The target was an OmpH family outer membrane protein from Hymenobacter: MKNTLYSLLLVGAFFSTSVLATAATNDTPAVAARAKTLTRQIADKTRLSEGQYVKVKQLNLRMLSEVENVKKQLAADPAALDQRLAEVQDHYEWDLAAILWPRQMAVYSEAKASMTALNIR

The starting binder was a nanobody of 118 residues: EVQLVESGGGVVQPGGSLRLSCAASGFTLSSYRMYWYRQAAGIERELIATIGPDGSTRYVDSVKGRFTISRDNSENTMYLQMNSLRAEDTGLYYCARSESKNRYRLYWGQGTLVTVSS

Structure prediction before any mutation:
Amino acid sequence: MKNTLYSLLLVGAFFSTSVLATAATNDTPAVAARAKTLTRQIADKTRLSEGQYVKVKQLNLRMLSEVENVKKQLAADPAALDQRLAEVQDHYEWDLAAILWPRQMAVYSEAKASMTALNIR
Amino acid sequence: EVQLVESGGGVVQPGGSLRLSCAASGFTLSSYRMYWYRQAAGIERELIATIGPDGSTRYVDSVKGRFTISRDNSENTMYLQMNSLRAEDTGLYYCARSESKNRYRLYWGQGTLVTVSS
Repeated sequence: MKNTLYSLLLVGAFFSTSVLATAATNDTPAVAARAKTLTRQIADKTRLSEGQYVKVKQLNLRMLSEVENVKKQLAADPAALDQRLAEVQDHYEWDLAAILWPRQMAVYSEAKASMTALNIR
Repeated sequence: EVQLVESGGGVVQPGGSLRLSCAASGFTLSSYRMYWYRQAAGIERELIATIGPDGSTRYVDSVKGRFTISRDNSENTMYLQMNSLRAEDTGLYYCARSESKNRYRLYWGQGTLVTVSS
């Protein structure tokens, strides 16, 4: 178990060196524009601090890039696509909840249906 | 009436362990997403861990590997096992329950104080 954990950390370091390839995928104009829009929608509703804004923008870019990858990978399998997108959204909300304060997260949860850039399904 | 009562807080040296309990009444604990939050003096409550109705758990990075959230449905009680405690873990620890419609609108306990000092 501990040796597996060290292997995962090494994969994590290697994953860090792979960020350039992932960043190139994540930098499509449409994904970047949608991430910016979603970040502004969240900031408008929850009143993000400057530090929160930076973290939420990074998270949104990562989430929306993953959405595009999942749509390409599962284009021929609508049931698998729907399940995978639900998992992506669930993980996103956990990561968001770790950035936002409870009061902000409650506001987000009530307002998320009106955030057009969040509609991934 | 929904009630959450935390216990198990105390003073412990760095590197020590504590187990917190959250006794729930007025609802079935396993039907809701449950949370542990902590609050250091002068700042807002911060999320540390959650357990969902399906028993799935998640942790923030600062406590991964050191803290374990669990529950005993027969006792309607949630736990937080805290190991390898650090001074930065000092604070008031709250359990919380989600609302059905907005899982981030929370019902809170009163909190239990954890002090990590040499």

The site was a mostly helical stretch of the target, with a largely nonpolar middle around Trp94, Ala97, Pro102 and Met105. Acidic residues flanked it, Asp90 and Glu93 at one end and Glu110 at the other. The nanobody met this surface with its framework and its CDR2 and CDR3 loops.

We'll number residues sequentially along each chain, not by an antibody scheme. The structures were modeled, so take every effect on binding as a prediction, not a measurement. Each design was compared with the working design, the best one up to that point.

## Design 1: Tyr104→Trp

Let's begin in CDR3, where the binder's Tyr104 rested against target Met105 and Ser109. With Tyr104→Trp, the complex was predicted to be far tighter, and this became the working design.

Tryptophan kept those contacts, reached target Ala97 and hydrogen-bonded to Glu93. Its larger ring probably covered more nonpolar surface while offering its NH to the acid.

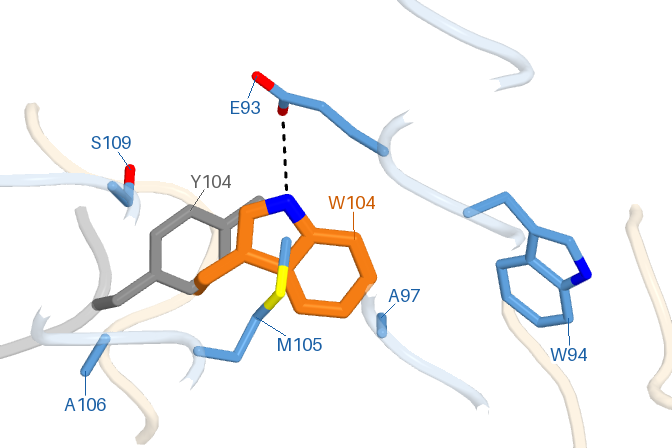
Tyr104→Trp, with the old side chain gray, the new one orange, and target residues including Glu93, Ala97, Met105 and Ser109 blue. Here and below, any dashes link polar atoms that lie close in one sampled model; the discussion ignores those that don't recur across predictions.

## Design 2: Asn102→His and Trp104→Met

Binder Asn102 had hydrogen-bonded to target Ser109, which Trp104 also touched. Assessed with Asn102→His and Trp104→Met, the binder was predicted to fall far short of the working design.

The model could not place it reliably. Losing the broad ring may have mattered, but the two substitutions could not be separated.

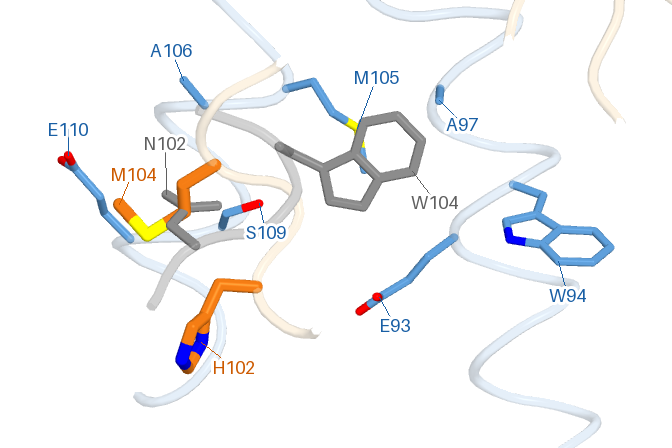
Asn102→His and Trp104→Met, near target Glu93, Met105, Ser109 and Glu110.

## Design 3: Thr50→Val and Trp104→Phe

Here the substitutions were Thr50→Val, at a contact with target Trp94, and Trp104→Phe, at the ring spanning target Glu93 to Ser109. The predicted effect on the binder's hold: much looser.

Val50 still met target Trp94, and Phe104 reached Met105, Ala106 and Ser109, but the binder shifted and its Arg103 lost target Asp90. Phenylalanine's ring could not hydrogen-bond to target Glu93, a plausible part of the cost.

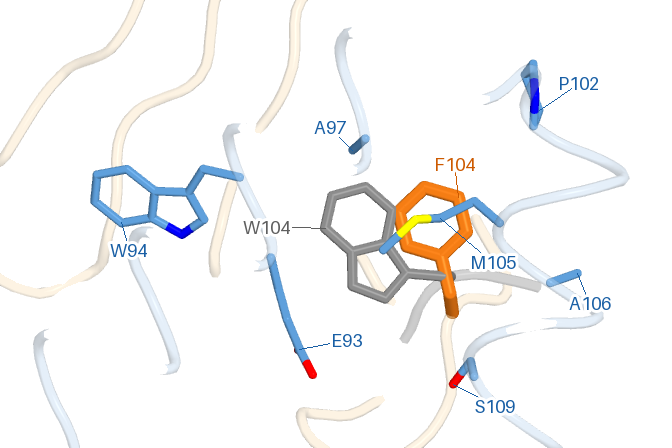
Trp104→Phe, among target Glu93, Ala97, Met105, Ala106 and Ser109.

## Design 4: Asn102→Thr and Arg105→His

Binder Asn102 had bonded to target Ser109, and binder Arg105 had formed a salt bridge with target Glu110. Asn102→Thr with Arg105→His yielded a binder expected to grip less firmly than the working design.

Thr102 made a backbone hydrogen bond with target Ser109, while His105 found no lasting partner. The binder shifted, and its Arg103 lost target Asp90 and Glu93, suggesting poorer charge pairing at both ends of the site.

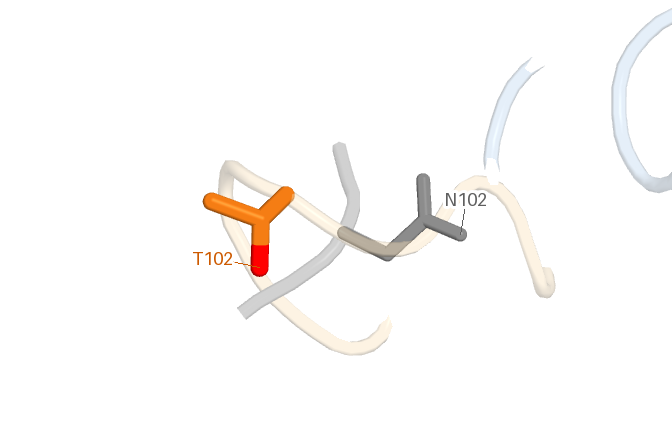
Asn102→Thr, with the old binder overlaid on the new pose and no target residue near enough to draw.

## Design 5: Thr50→Trp

In CDR2, the binder's small Thr50 sat against target Trp94. Thr50→Trp was flagged in the modeling as probably looser than the working design.

The new ring still touched target Trp94, but the binder moved and its Arg103 parted from target Asp90 and Glu93. The extra bulk likely pushed it out of register.

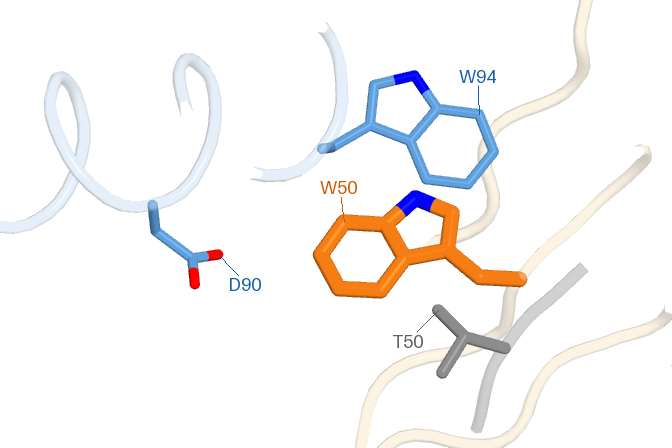
Thr50→Trp, beside target Asp90 and Trp94.

## Design 6: Arg58→Leu and Trp104→Asn

Binder Arg58 had engaged target Asp90, His91 and Trp94, while Trp104 covered target Ala97 and Met105. The complex bearing Arg58→Leu and Trp104→Asn was computed to be far looser than with the working design.

No dependable arrangement emerged. A charge and a large ring had gone together, and either loss could have been responsible.

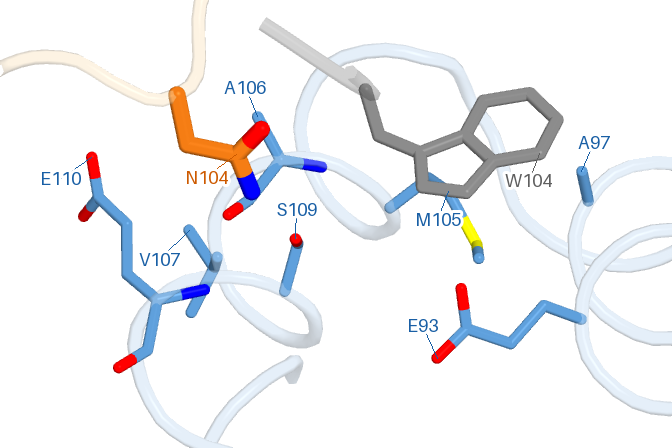
Trp104→Asn, overlaid on the earlier pose near target Glu93, Ala97, Met105 and Ser109.

## Design 7: Arg58→Leu

Now take Arg58→Leu alone. The arginine had formed a salt bridge with target Asp90, hydrogen-bonded to its backbone and to His91, and leaned on Trp94. On assessment, this binder was predicted to underperform the working design badly.

Its position was uncertain even with its own Trp104 intact. Leucine could supply nonpolar surface, so the missing charge, reach and hydrogen bonds were the likely problem.

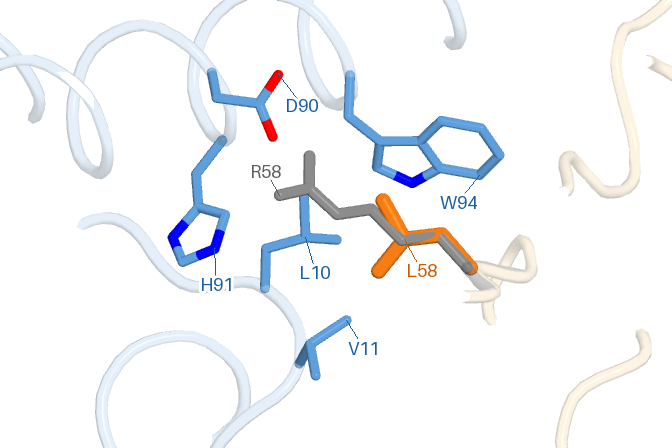
Arg58→Leu, overlaid on the earlier pose beside target Asp90, His91 and Trp94.

## Design 8: Trp104→Tyr and Arg105→Lys

This pair, Trp104→Tyr and Arg105→Lys, replaced binder residues that had bonded to target Glu93 and Glu110, respectively. The modeled effect on the hold: looser.

Lysine preserved the salt bridge. Tyrosine touched target Met105 and Ser109 but missed Glu93 and Ala97. Recalling our first design, we can reasonably suspect the ring.

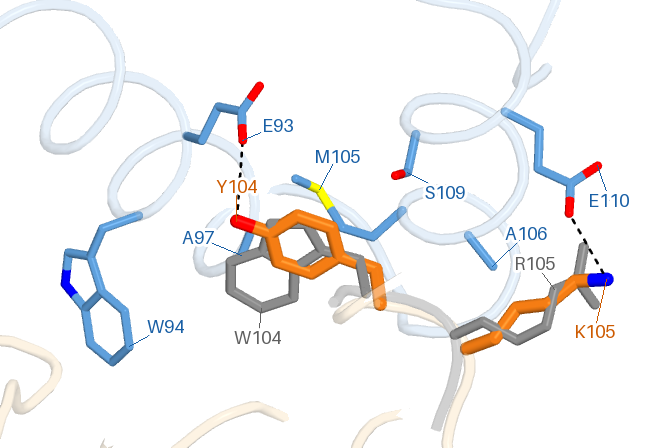
Trp104→Tyr and Arg105→Lys, with target Glu93, Ala97, Met105, Ser109 and Glu110.

## Design 9: Asn102→Leu and Trp104→Leu

The binder's Asn102 and Trp104 had hydrogen-bonded to target Ser109 and Glu93, respectively. Asn102→Leu with Trp104→Leu gave a predicted grip far weaker than the working design's.

The pose was too uncertain to read contacts from. Leucine side chains cannot make hydrogen bonds, so nonpolar character alone may not have suited this patch.

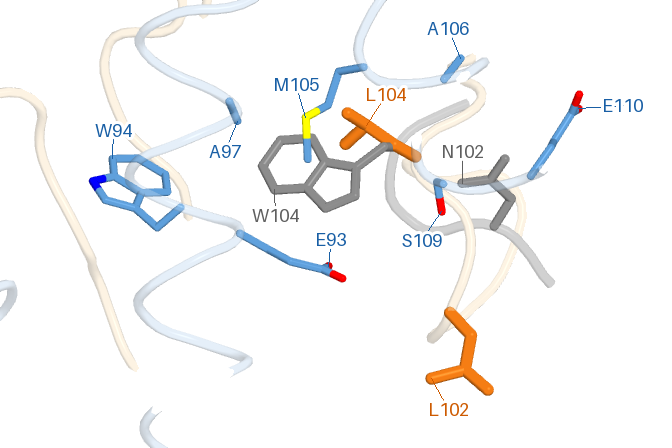
Asn102→Leu and Trp104→Leu, overlaid on the earlier pose near target Glu93, Met105 and Ser109.

## Design 10: Arg58→Ile

Back in CDR2, Arg58→Ile replaced the side chain lying across target Asp90, His91 and Trp94. The prediction flagged it as probably much looser than the working design.

The binder found no convincing placement. Like leucine, isoleucine offered nothing to pair with target Asp90, which may explain their similar results.

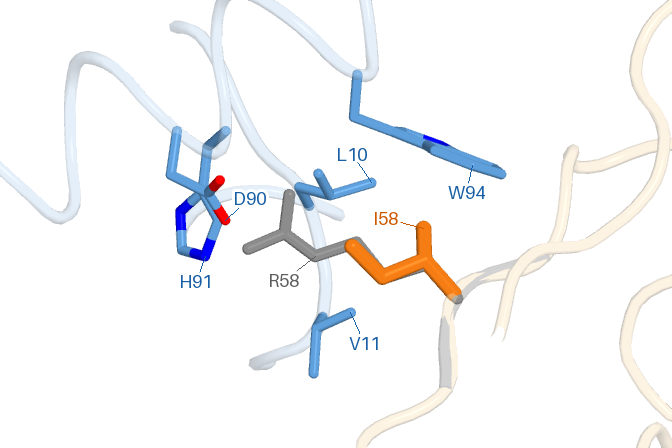
Arg58→Ile, overlaid on the earlier pose beside target Asp90, His91 and Trp94.

## Design 11: Trp104→Tyr and Arg105→Pro

Binder Trp104 had bonded to target Glu93, and binder Arg105 to target Glu110. With Trp104→Tyr and Arg105→Pro, the complex was expected to be far looser than with the working design.

No trustworthy pose resulted. Notice that the same tyrosine had fared less badly next to lysine. Proline removed the charge and may also have distorted the loop.

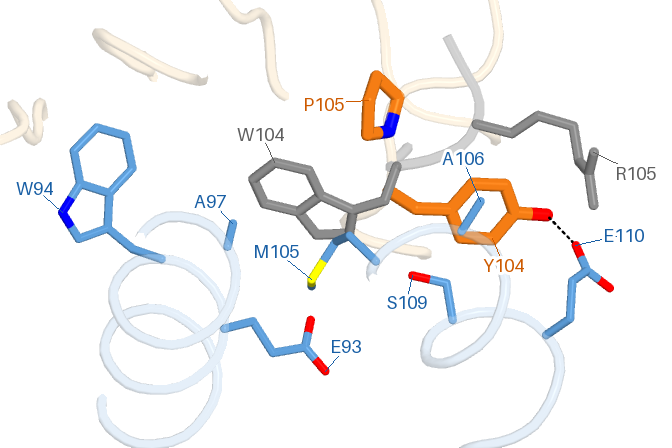
Trp104→Tyr and Arg105→Pro, with target Glu93, Met105, Ser109 and Glu110.

## Design 12: Tyr59→Phe and Glu99→Asp

Binder Tyr59 had only grazed target Trp94, and binder Glu99 had made no persistent contact. Assessed together, Tyr59→Phe and Glu99→Asp were predicted to outperform the working design, and both were carried forward.

Neither new residue gained a contact, but binder Asn102 added a hydrogen bond to target Glu110. The loops may have settled differently, though the contacts did not reveal how or through which substitution.

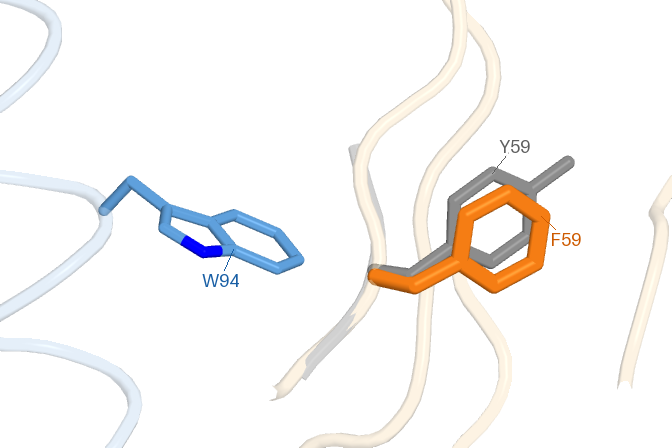
Tyr59→Phe, beside target Trp94.

## Design 13: Arg58→Ser

In the updated working design, binder Arg58 still held target Asp90 and lay against Trp94. The substitution was Arg58→Ser, and the computed hold was far looser.

The binder could not be positioned with confidence. Polarity alone was apparently insufficient, since serine had neither arginine's length nor its charge.

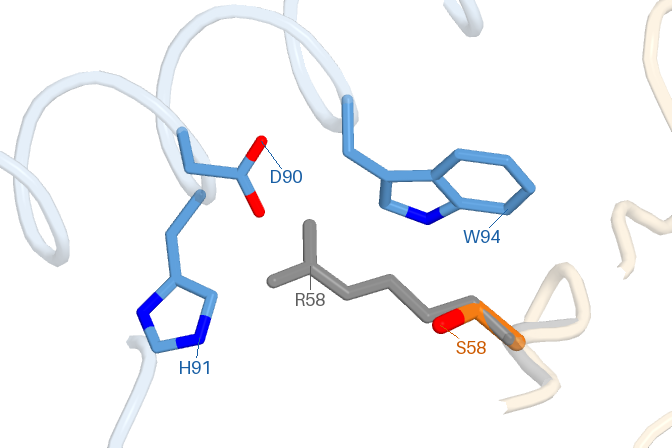
Arg58→Ser, overlaid on the earlier pose beside target Asp90, His91 and Trp94.

## Design 14: Asn102→His and Trp104→Met

This pair returned with binder Asn102 now bonded to target Ser109 and Glu110, and Trp104 still bonded to target Glu93. Asn102→His with Trp104→Met yielded a binder predicted to grip far less firmly than the working design.

Its placement was again unresolved. The substitutions at binder positions 59 and 99 seemingly could not compensate for what CDR3 had lost.

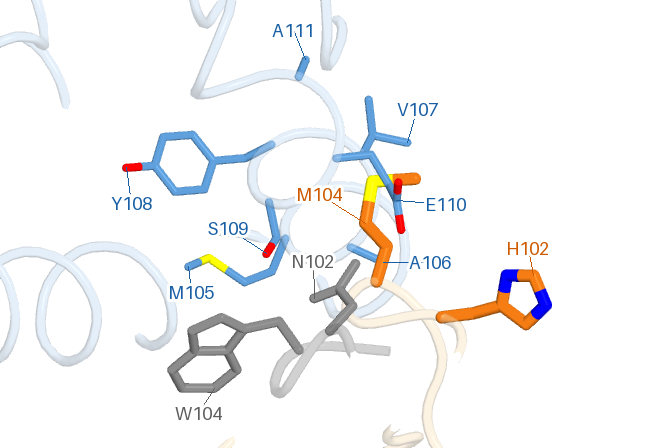
Asn102→His and Trp104→Met, overlaid on the earlier pose near target Met105, Ala106, Ser109 and Glu110.

## Design 15: Arg58→Gly and Phe59→Met

Binder Arg58 had engaged target Asp90 and Trp94, while its neighbor Phe59 just brushed Trp94. Arg58→Gly with Phe59→Met was flagged in the modeling as probably far looser than the working design.

Both new residues only skimmed target Trp94, and position 58 no longer held Asp90. Given the serine result, losing arginine was the likelier cause.

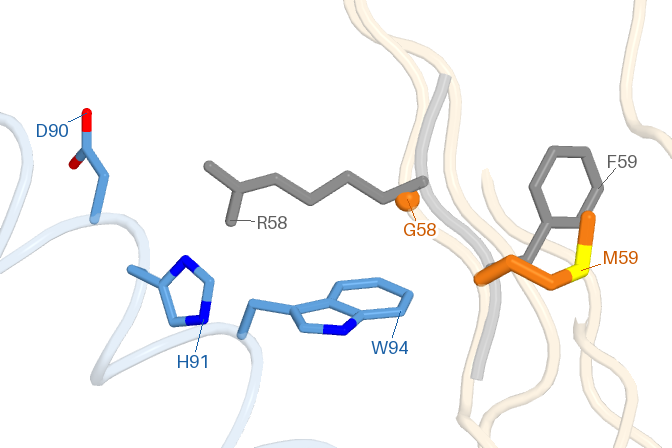
Arg58→Gly and Phe59→Met, with target Asp90, His91 and Trp94.

## Design 16: Thr50→Ile and Asn102→Lys

Binder Thr50 had touched target Trp94, and Asn102 had bonded to target Ser109 and Glu110. The complex bearing Thr50→Ile and Asn102→Lys was predicted to be looser than with the working design.

Isoleucine kept its contact, and lysine formed a salt bridge with target Glu110 but lost Ser109. Meanwhile, binder Arg58 traded target Asp90 for Asp95, and binder Leu47 lost target Ala98. Those losses may have outweighed the new pairings.

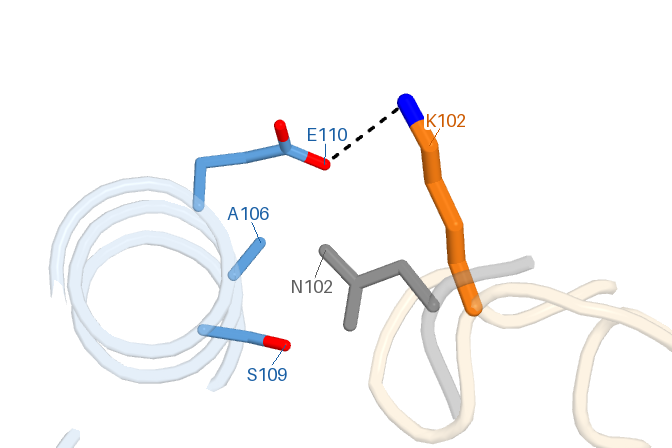
Asn102→Lys, near target Ala106, Ser109 and Glu110.

## Design 17: Arg33→Tyr and Gly52→Lys

Neither Arg33 in the binder's CDR1 nor Gly52 in its CDR2 had consistently touched the target. Assessed with Arg33→Tyr and Gly52→Lys, the binder was predicted to outperform the working design, and both were kept.

Lys52 formed a salt bridge with target Asp90, binder Trp104 gained contact with target Trp94, and Tyr33 had no regular partner. The added charge pairing was a plausible reason, although neither substitution was tried alone.

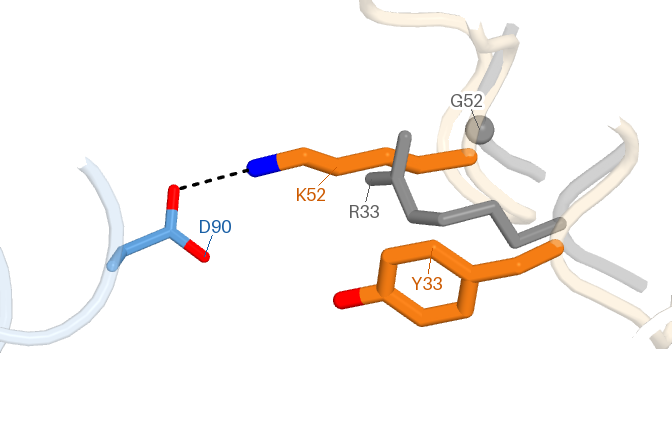
Gly52→Lys and Arg33→Tyr, with target Asp90.

## What the predictions favored

The best design overall carried Arg33→Tyr, Gly52→Lys, Tyr59→Phe, Glu99→Asp and Tyr104→Trp. Its interface was confidently modeled, and its predicted binding was far better than the start's.

Here is its sequence: EVQLVESGGGVVQPGGSLRLSCAASGFTLSSYYMYWYRQAAGIERELIATIKPDGSTRFVDSVKGRFTISRDNSENTMYLQMNSLRAEDTGLYYCARSDSKNRWRLYWGQGTLVTVSS

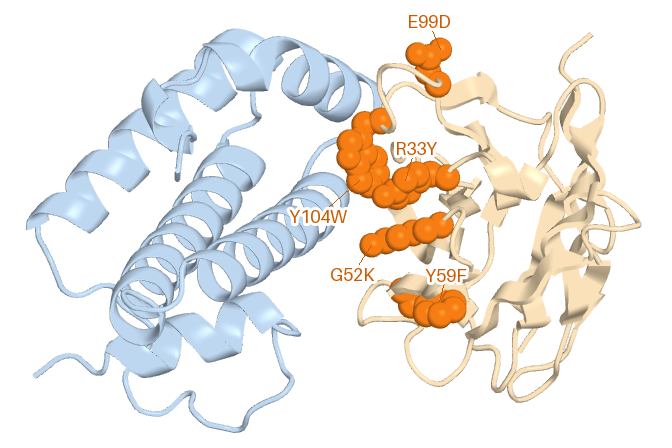
The whole final complex, with the target pale blue, the binder pale orange, and side chains that differ from the start as orange spheres.

So what did this target want? The clearest preferences were at binder positions 58 and 104. The predictions favored arginine at 58, long enough to lie along target Trp94 while pairing with Asp90. At 104 they favored tryptophan, which covered the nonpolar middle and bonded to target Glu93.

Around these, the favored design met acids with positive charge: binder Lys52 faced target Asp90, Arg103 faced Asp90 and Glu93, and Arg105 faced Glu110. Binder Asn102 supplied hydrogen bonds around target Ser109, though it was never varied alone. The framework's Tyr37, Leu47, Val60 and Trp108 added nonpolar contact, with no alternatives tested.

The predictions argued against aliphatic or small residues at binder position 58, smaller side chains at 104, a bulky ring at 50 and proline at 105. They also suggested judging any new salt bridge by whether the existing contacts with target Asp90 and Glu93 survived it.